Recognition of a bacterial glycosyltransferase by a helical minibinder

A phenylalanine stood out from one helix of the target, a bacterial glycosyltransferase of the group 2 family. Leucines, a valine and an isoleucine extended it into a nonpolar strip, bordered by lysines, arginines and a glutamate. A minibinder of 79 residues lay along this strip with its first and third helices.

Target sequence: MTLHIVIPVLNEQDRLESGITELLKYLKTSALKDKTYITIADNGSTDKTEEIAKRLCERYTQLRYKKLDQRGVGLAFRTCIQENTDDIIGYMDVDLATDLKHLDQVCEEFESGAQIVVGSRLLKNSNVVGRTLKREITSRGLNFLLKVLLHVKFSDAMCGFKFYQHDVALELTRLCSENKGWFYCAEMMIRAEWLGYHITEIPVTWRDDPEGTKVKIGKLSMSYLSEIKKLRRERNQLKK

Starting binder sequence: GEEETDRIIRLIIKTLGEMLEVAEKARAKGIPLSITRRELEKIYRQFERETQGIDEGIKALILRLFRKPARFLLRRLAQ

A model of the two together, with the target as the first chain:
Amino acid sequence: MTLHIVIPVLNEQDRLESGITELLKYLKTSALKDKTYITIADNGSTDKTEEIAKRLCERYTQLRYKKLDQRGVGLAFRTCIQENTDDIIGYMDVDLATDLKHLDQVCEEFESGAQIVVGSRLLKNSNVVGRTLKREITSRGLNFLLKVLLHVKFSDAMCGFKFYQHDVALELTRLCSENKGWFYCAEMMIRAEWLGYHITEIPVTWRDDPEGTKVKIGKLSMSYLSEIKKLRRERNQLKK
Amino acid sequence: GEEETDRIIRLIIKTLGEMLEVAEKARAKGIPLSITRRELEKIYRQFERETQGIDEGIKALILRLFRKPARFLLRRLAQ
């Protein structure tokens, strides 16, 4: 069973080398060491990110560099799903906010027959470090809207640690909108449940970045409501 | 349809904002947990009244799920 990890980056010159090196060091001591490929998916960096990524790819044969013409985590993930054929494909952040031990848990779940395995910061056993009350309620509130309006069962649409069987990811990509942003990743989960797939959630240990998260959540929250309303209209038409 | 969806969105966002404001004040000012619980219960009761006219299936889901944020906030404040 082969694993492909997509790591979206935008102006990460300060964290890219250390993040990738720490990930590779972990994989060396894991059953995953000879089964894992990594794409550094560059969303249009203007700093030294491209230079650093290319040097890392020269040193490590399991690394690939993909430069995208447009910005967006959703575009990065969609593109990598279409361009790679490993058995499992997923994404995670370069800052390693998610504890690396969860990669082994992900693989164990797929070996046990799971088709979709995602991290959740919002389960009883999740351990989130550095999260403010405001951010926590905002995350829970957004997912609460998804549960009420779109009838989803998962707890955390916003967790940046999600993995799919490749054939499932391809099917979902054909059904999802061409949204380039974060919402594409949530739409994949929403449509997966609408198709009857079970989403296996892993409670994660997560290190939160209040400054980065505040910027992303504030801007994307207004577009989220628009996308949620579009999907609700679609769901209501299917139920008639 | 669209009117009910917009009403649900506004109600949930408003109510969660009120709960957050209560919790943030309690943390900042050291308000006793018993007082904070009473304030959150008042918000929940007002929220419950404002769900009248919403589809009964959706109303039941909203009321059931909305208790989780309040319990979460109280747990975090107790720590």
């Amino acid at each position: 069973m082969t694993l492909h990890i997509v790591i979206p980056v935008l102006n990460e010159q300060d964290r890219l080398e250390s993040g990738i090196t720490e990930l590779l060091k972990y994989l060396k001591t894991s059953a995953l060491k000879d089964k894992t490929y990594i794409t550094i998916a560059d969303n249009g960096s203007t700093d030294k990110t491209e230079e650093i990524a290319k040097r890392l790819c020269e040193r490590y044969t399991q690394l690939r560099y993909k430069k995208l013409d447009q910005r967006g985590v959703g575009l990065a993930f969609r593109t990598c799903i279409q361009e790679n054929t490993d058995d499992i494909i997923g994404y995670m952040d370069v800052d390693l906010a998610t504890d690396l031990k969860h990669l082994d848990q992900v693989c164990e779940e797929f070996e046990s027959g799971a088709q979709i395995v995602v991290g959740s910061r919002l389960l009883k056993n999740s351990n989130v470090v550095g999260r403010t009350l405001k951010r926590e309620i905002t995350s829970r509130g957004l997912n609460f809207l998804l549960k009420v309006l779109l009838h989803v069962k998962f707890s955390d649409a916003m967790c940046g640690f999600k993995f799919y069987q490749h054939d499932v990811a391809l099917e979902l990509t054909r059904l999802c909108s061409e949204n380039k942003g974060w919402f594409y990743c949530a739409e994949m989960m929403i449509r997966a449940e609408w198709l009857g797939y079970h989403i296996t959630e892993i409670p994660v240990t997560w290190r939160d970045d209040p400054e980065g998260t505040k910027v992303k959540i504030g801007k994307l929250s207004m577009s989220y409501l628009s996308e949620i309303k579009k999907l609700r209209r679609e769901r209501n038409q299917l139920k008639k | 349809g669209e009117e009910e969806t917009d009403r649900i969105i506004r109600l949930i966002i408003k109510t969660l904002g009120e709960m957050l404001e209560v919790a943030e004040k309690a943390r900042a000012k050291g308000i006793p947990l018993s007082i904070t619980r009473r304030e959150l219960e008042k918000i929940y009761r007002q929220f419950e009244r404002e769900t009248q006219g919403i589809d009964e299936g959706i109303k039941a889901l909203i009321l059931r799920l909305f208790r989780k944020p309040a319990r979460f906030l109280l747990r975090r404040l107790a720590q």

All structures and binding effects described here were computed, and experiments would be needed to confirm them. Each variant was made from the best design so far, called the reference, and compared with it. The starting binder was the first reference.

The first variant carried T5→W in the binder's first helix. The threonine had rested against L149, K229 and R232 of the target and formed a hydrogen bond with R232. Set against the reference, the variant was predicted to underperform by a wide margin. No reliable bound structure emerged, so its contacts could not be read. The indole ring was probably too bulky for a space occupied by threonine, and the substitution was dropped.

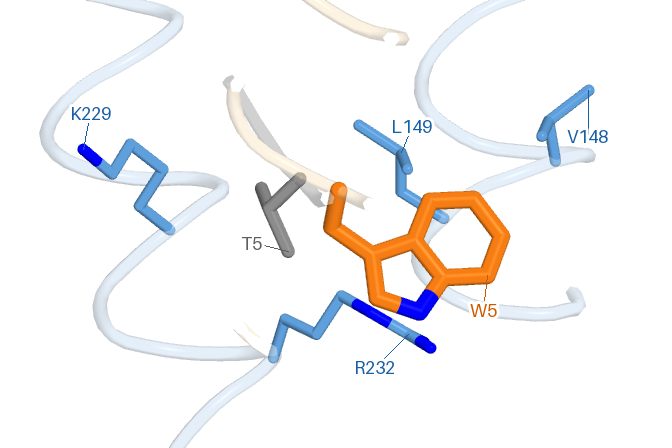
Binder substitution T5→W, with the old side chain in gray, the new one in orange, and target residues V148, L149, K229 and R232 in blue. The close-ups each come from a single predicted structure, whose polar contacts are dashed; the description keeps to bonds found in a majority of the models.

Farther along that helix, L20→Q was paired with A23→L. Binder L20 had lain against the target's L133, K134 and I137, while A23 only grazed L133. With both substitutions in place, the binder fell far short of the reference in predicted affinity. It could not be placed on the target with confidence. A polar amide may have suited the nonpolar surface poorly, or the larger residue at 23 may have crowded it. Neither change was kept.

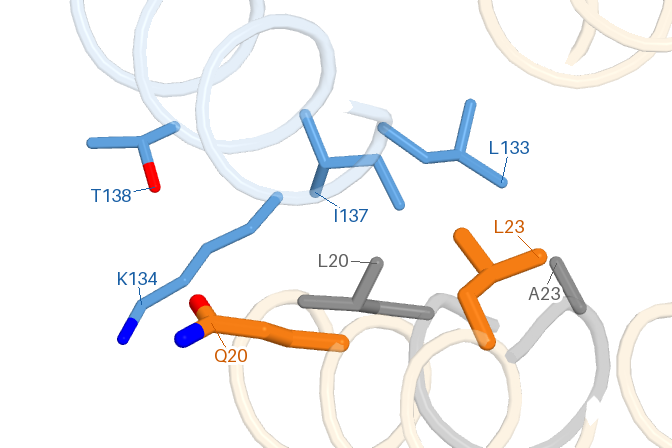
Binder substitutions L20→Q and A23→L beside target residues L133, K134, I137 and T138.

In the third helix, I62→Y replaced an isoleucine that touched the target's V148. The variant behaved in the calculations as a severely compromised binder and was set aside. Its position on the target was uncertain, but a long, rigid ring ending in a hydroxyl plausibly could not fit where the compact aliphatic group had been.

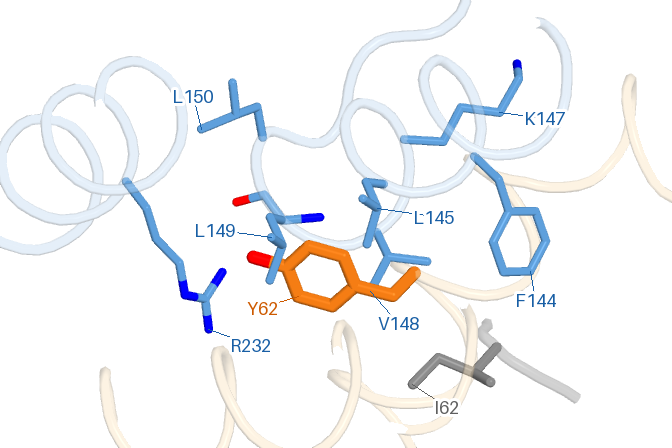
Binder substitution I62→Y, overlaid on the earlier design's pose, among target residues including F144, K147, V148 and L149.

The substitution I12→T altered a first-helix residue that sat against the target's prominent phenylalanine, F144, and its neighbor L145. With the reference as the baseline, it raised predicted affinity greatly. The threonine touched the same residues, and elsewhere binder R75 came close to the like-charged R140 of the target, so the contacts alone did not explain the gain. One reading is that threonine, branched at the beta carbon like isoleucine but smaller, let the helix settle more comfortably. This variant became the reference.

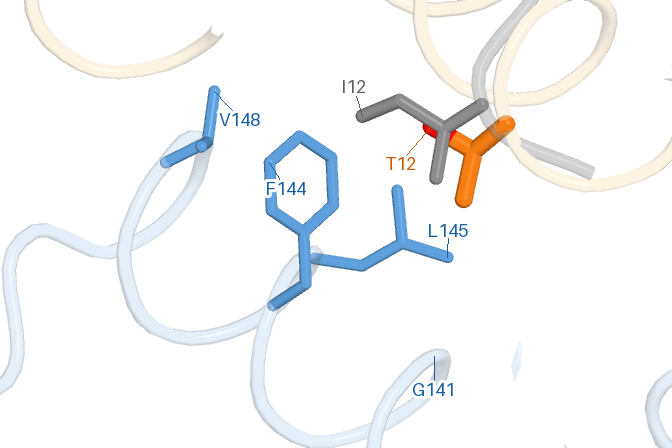
Binder substitution I12→T facing target residues G141, F144, L145 and V148.

Next, I13→Y was combined with L20→E. Binder I13 had made only glancing contact with the target's L220 and L225, and L20 in the new reference leaned on L133 and K134. The modelled interaction with the target suffered. The tyrosine reached L145 and L225, and the glutamate lay against K134 and I137. Binder E4 gained a salt bridge to target R232, but both position 20 and binder R27 lost touch with L133. Uncovering that leucine may have outweighed the new contacts, though the cost could not be assigned to either substitution. The reference stood.

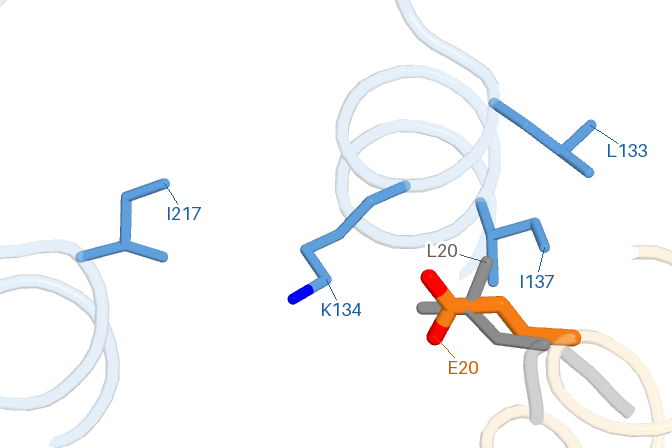
Binder substitution L20→E near target residues L133, K134, I137 and I217.

Another variant joined T5→W to I13→T. Binder T5 now touched the target's L149 and K229, while I13 remained at the fringe near L220 and L225. For the binder carrying this pair, predicted association was strongly disfavored relative to the reference. No dependable complex was obtained, and the pair was discarded. Since tryptophan at position 5 had done similar harm alone, its bulk was the simplest explanation, and the effect of I13→T remained unknown.

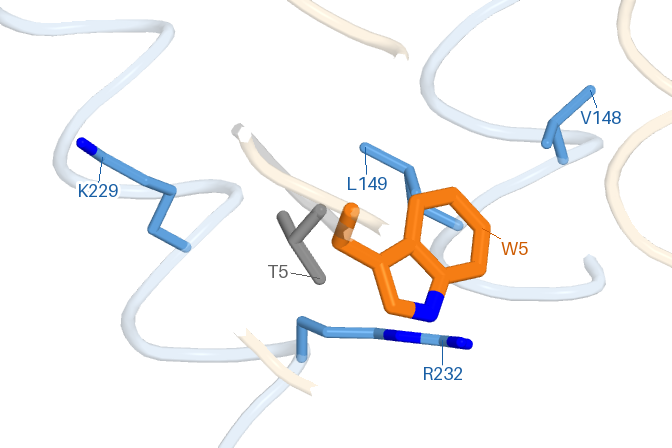
Binder substitution T5→W, overlaid on the earlier design's pose, with target residues V148, L149, K229 and R232.

The substitution T12→K exchanged the threonine lying on target F144 and L145 for a lysine. In computed binding, this variant ranked far below the reference. It had no well-defined bound arrangement. A long, charged side chain would probably have had to shed water against a nonpolar surface with no acidic partner to compensate, and threonine was retained.

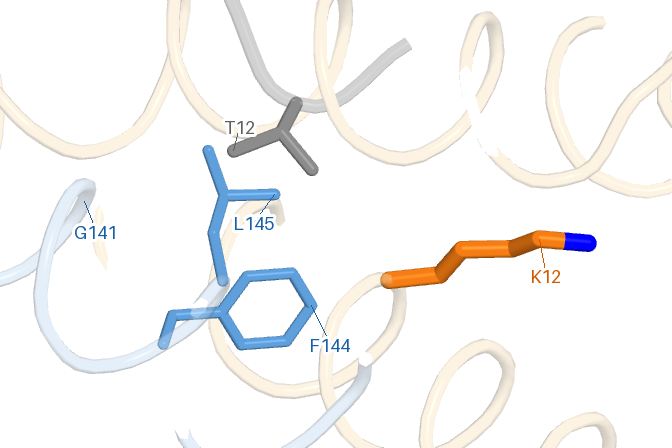
Binder substitution T12→K, overlaid on the earlier design's pose, with target residues G141, F144 and L145.

The substitutions E4→A and I58→V were made together. Binder E4 had just brushed the target's R232, and I58, in the third helix, had lightly touched V148 and R232. With these in place, the binder was predicted to underperform the reference substantially, and neither was carried forward. The alanine made no lasting contact, the valine only skimmed V148, and binder R75 no longer sat near target R140. Such small shifts did not account for so large a loss. Removing a negative charge near the target's basic rim, or loosening the binder's own packing, might have contributed.

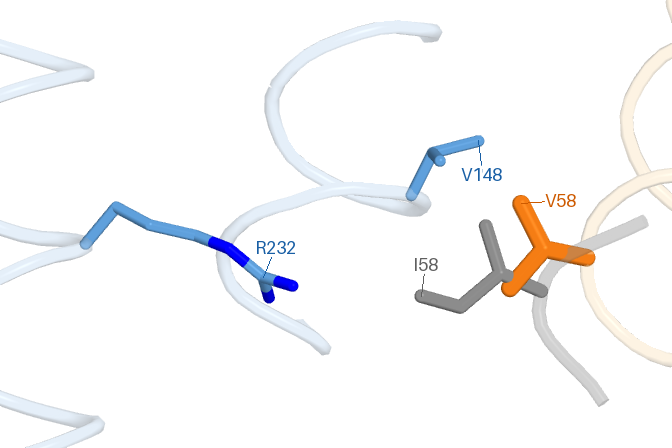
Binder substitution I58→V near target residues V148 and R232.

The following variant carried D6→N and L20→V. Binder D6 had formed a salt bridge with the target's K229, and L20 had covered L133 and K134. The variant behaved as a weaker binder in the predictions and was not adopted. The asparagine held K229 through a hydrogen bond, while the valine met K134 and I137 but no longer L133. Either the loss of charge pairing or the shorter nonpolar reach could have been responsible.

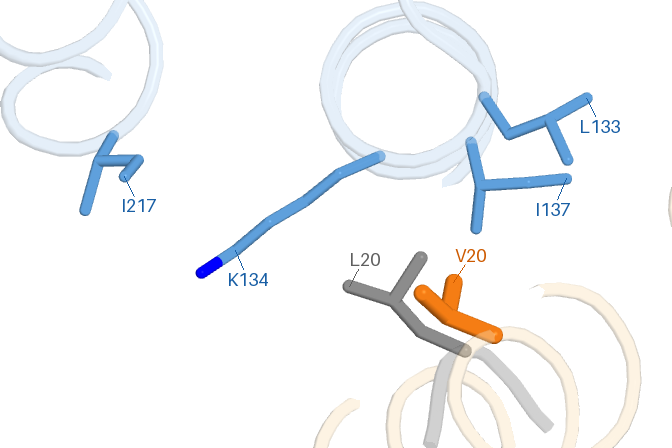
Binder substitution L20→V beside target residues L133, K134, I137 and I217.

The substitution T12→S removed a single methyl group from the binder residue facing target F144 and L145. Relative to the reference, it lowered predicted affinity sharply. The bound geometry could no longer be assigned with confidence, and threonine stayed. Together with the isoleucine and lysine results, this suggested a narrow requirement for size and shape, with serine offering too little nonpolar surface and the longer side chains taking up too much room.

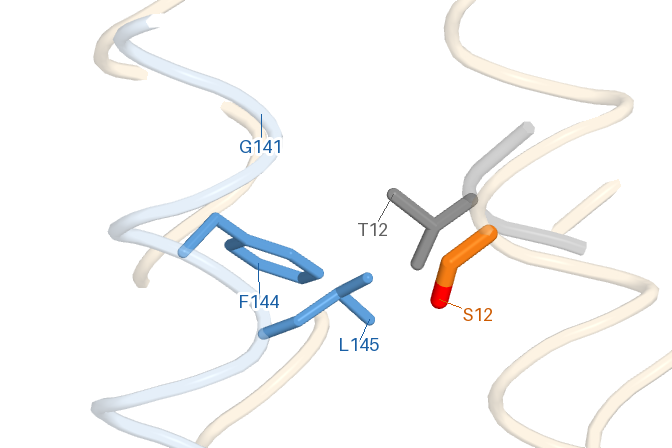
Binder substitution T12→S facing target residues G141, F144 and L145.

The pair E2→D and K59→R preserved the charge at both positions. Binder E2 had lain along the target's R233 and formed a salt bridge with it, whereas K59 had no persistent contact with the target. The predicted interaction benefited. The aspartate kept the salt bridge without the accompanying packing, and the arginine still made no steady contact, which left the gain without an evident cause at the interface. A shorter acid may lose less freedom on pairing, or arginine may have steadied the third helix. Both substitutions passed into the reference alongside T12.

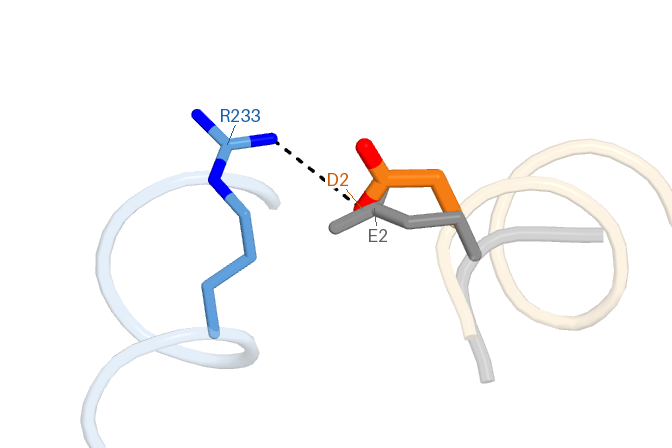
Binder substitution E2→D beside target residue R233.

On this background, L20→F was combined with F72→K. Binder L20 had touched the target's L133 and K134, and F72 had lain across E136 and R140. Association of this variant was computed to be less favorable than that of the reference, which was kept. The new phenylalanine covered L133, K134 and I137. The lysine still touched E136 but brought its positive charge near R140, and binder I9 lost contact with target L145. Charge repulsion was a plausible cause, although a penalty from the larger ring at 20 could not be excluded.

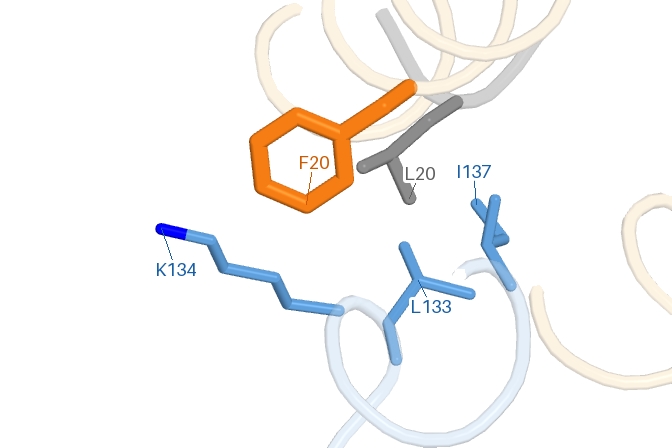
Binder substitution L20→F against target residues L133, K134 and I137.

In the next variant, T12→I was accompanied by I58→G. The threonine had sat on target F144 and L145, and I58 had made marginal contact with V148 and R232. The pair was predicted to trail the reference by a long way and was rejected. Isoleucine at 12 still met F144 and L145, and the glycine had no stable target contact. Binder I9 parted from target L145, as did L61 from V148 and I62 from F144. The pattern was consistent with a larger residue at 12 propping the surfaces apart, but glycine could also have destabilized the third helix.

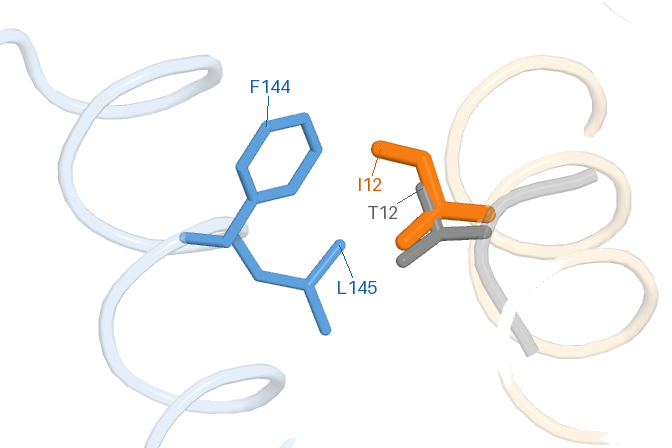
Binder substitution T12→I facing target residues F144 and L145.

The single substitution I8→M changed a first-helix residue nestled against the target's V148 and L149. With methionine in place, the binder was expected to bind far more weakly than the reference. No trustworthy placement was found, and isoleucine was kept. Because methionine is also nonpolar, the result suggested that this position depended on a compact, branched shape as well as on hydrophobicity.

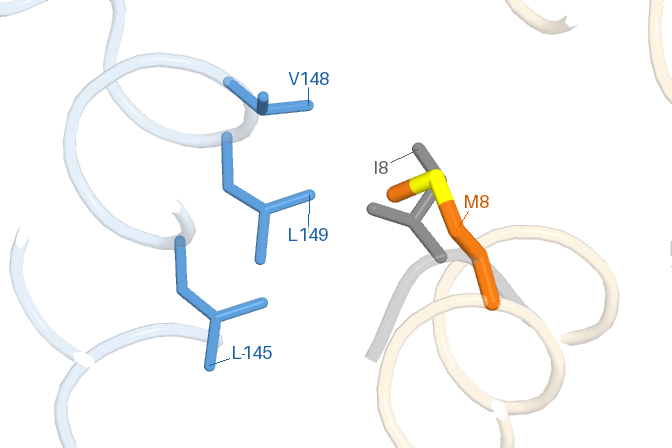
Binder substitution I8→M beside target residues L145, V148 and L149.

The same position was varied with I8→E, together with E24→F. Binder I8 had contacted target V148 and L149, while E24 scarcely reached L133. As modelled, the variant was a greatly impaired binder, and the reference was unchanged. The complex was too uncertain to inspect. Pressing a carboxylate against valine and leucine was the likelier fault, given the sensitivity of position 8 to methionine, but E24→F was never examined alone.

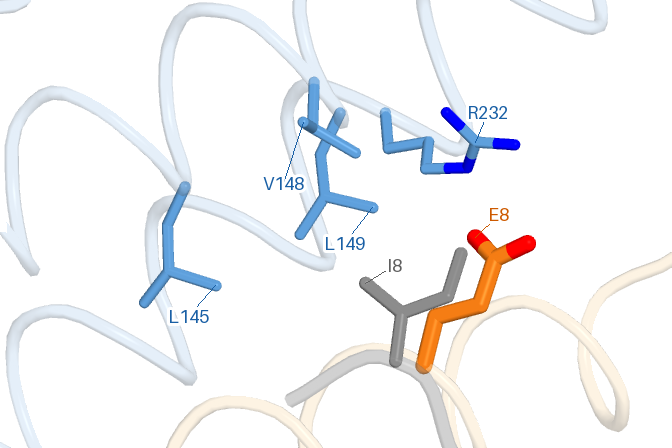
Binder substitution I8→E among target residues L145, V148, L149 and R232.

In the third helix, I62→M was paired with F66→A. Binder I62 had rested on the target's F144 and V148, and F66, a helical turn away, also lay against F144. Taken against the reference, the pair raised predicted affinity. The methionine maintained contact with F144 and V148, while the alanine hardly reached F144. A flexible chain beside a smaller neighbor may have accommodated the target's ring more easily, although neither substitution could be credited separately. Both were taken into the reference.

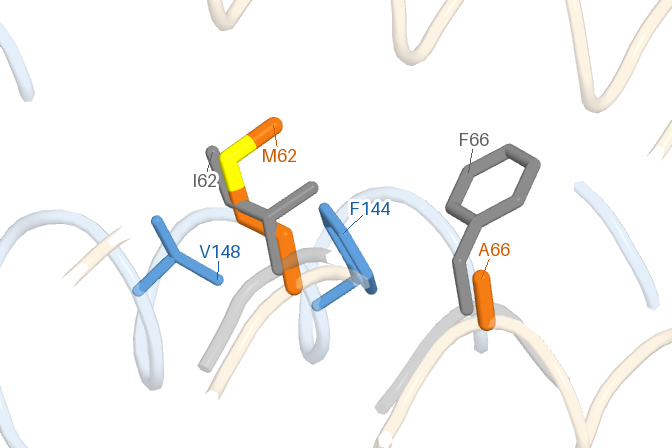
Binder substitutions I62→M and F66→A around target residues F144 and V148.

The substitution R27→Q replaced a first-helix arginine that lay against the target's L133. The predicted interaction was essentially unaffected. The glutamine only grazed L133, which implied that the arginine's contact at this edge contributed little. The reference kept R27.

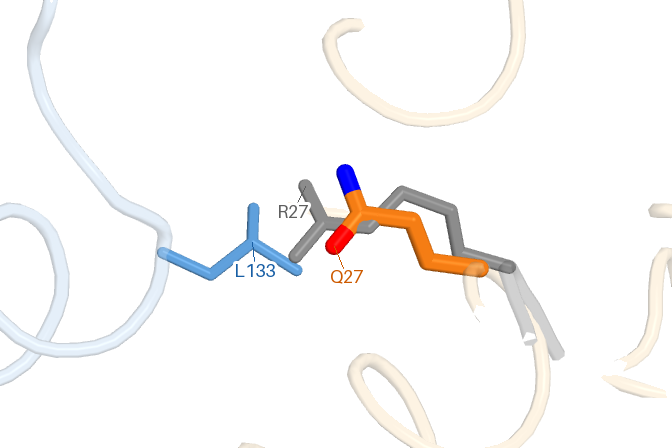
Binder substitution R27→Q beside target residue L133.

The best design of the series therefore carried E2→D, I12→T, K59→R, I62→M and F66→A. Its predicted binding was far better than that of the starting binder, and its interface was modelled with confidence.

Final binder sequence: GDEETDRIIRLTIKTLGEMLEVAEKARAKGIPLSITRRELEKIYRQFERETQGIDEGIRALMLRLARKPARFLLRRLAQ

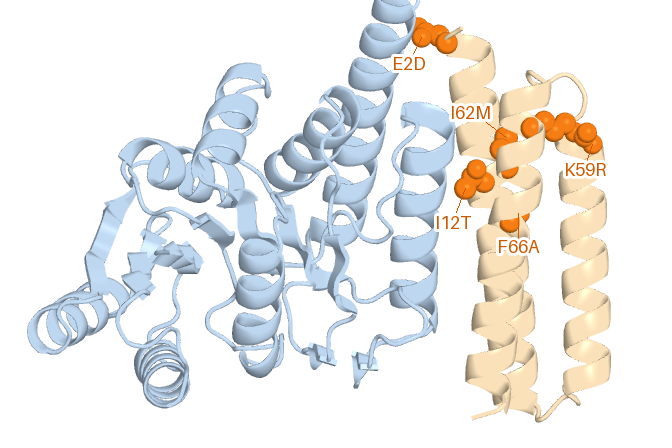
The whole final complex, with the target in pale blue, the binder in pale orange, and the side chains that differ from the start as orange spheres.

For this target, the predictions favored a close fit to the nonpolar patch formed by F144, L145, V148 and L149. The clearest preferences on the binder were threonine at 12, over isoleucine, serine or lysine, and isoleucine at 8, where even methionine fared badly. Binder T5, I9, L61, M62 and L65 completed the cover of this patch. Methionine at 62 with alanine at 66 was favored as a pair, whereas tryptophan at 5 and tyrosine at 62 were strongly disfavored.

Around that patch, the favored design matched the target's charges. Binder D2, which was adopted together with R59, paired with target R233, while D6 paired with K229 and R76 with E136. Nonpolar binder residues covered the far end of the strip, with L20 on L133 and K134, F72 on E136 and R140, and L73 on I137. Every variant that replaced L20 or I58 lost ground, though always with a second substitution present, so keeping them was a tentative preference. On the whole, the predictions argued against bulky rings at the closely fitted positions, charges on the nonpolar patch, and a lysine facing the target's R140.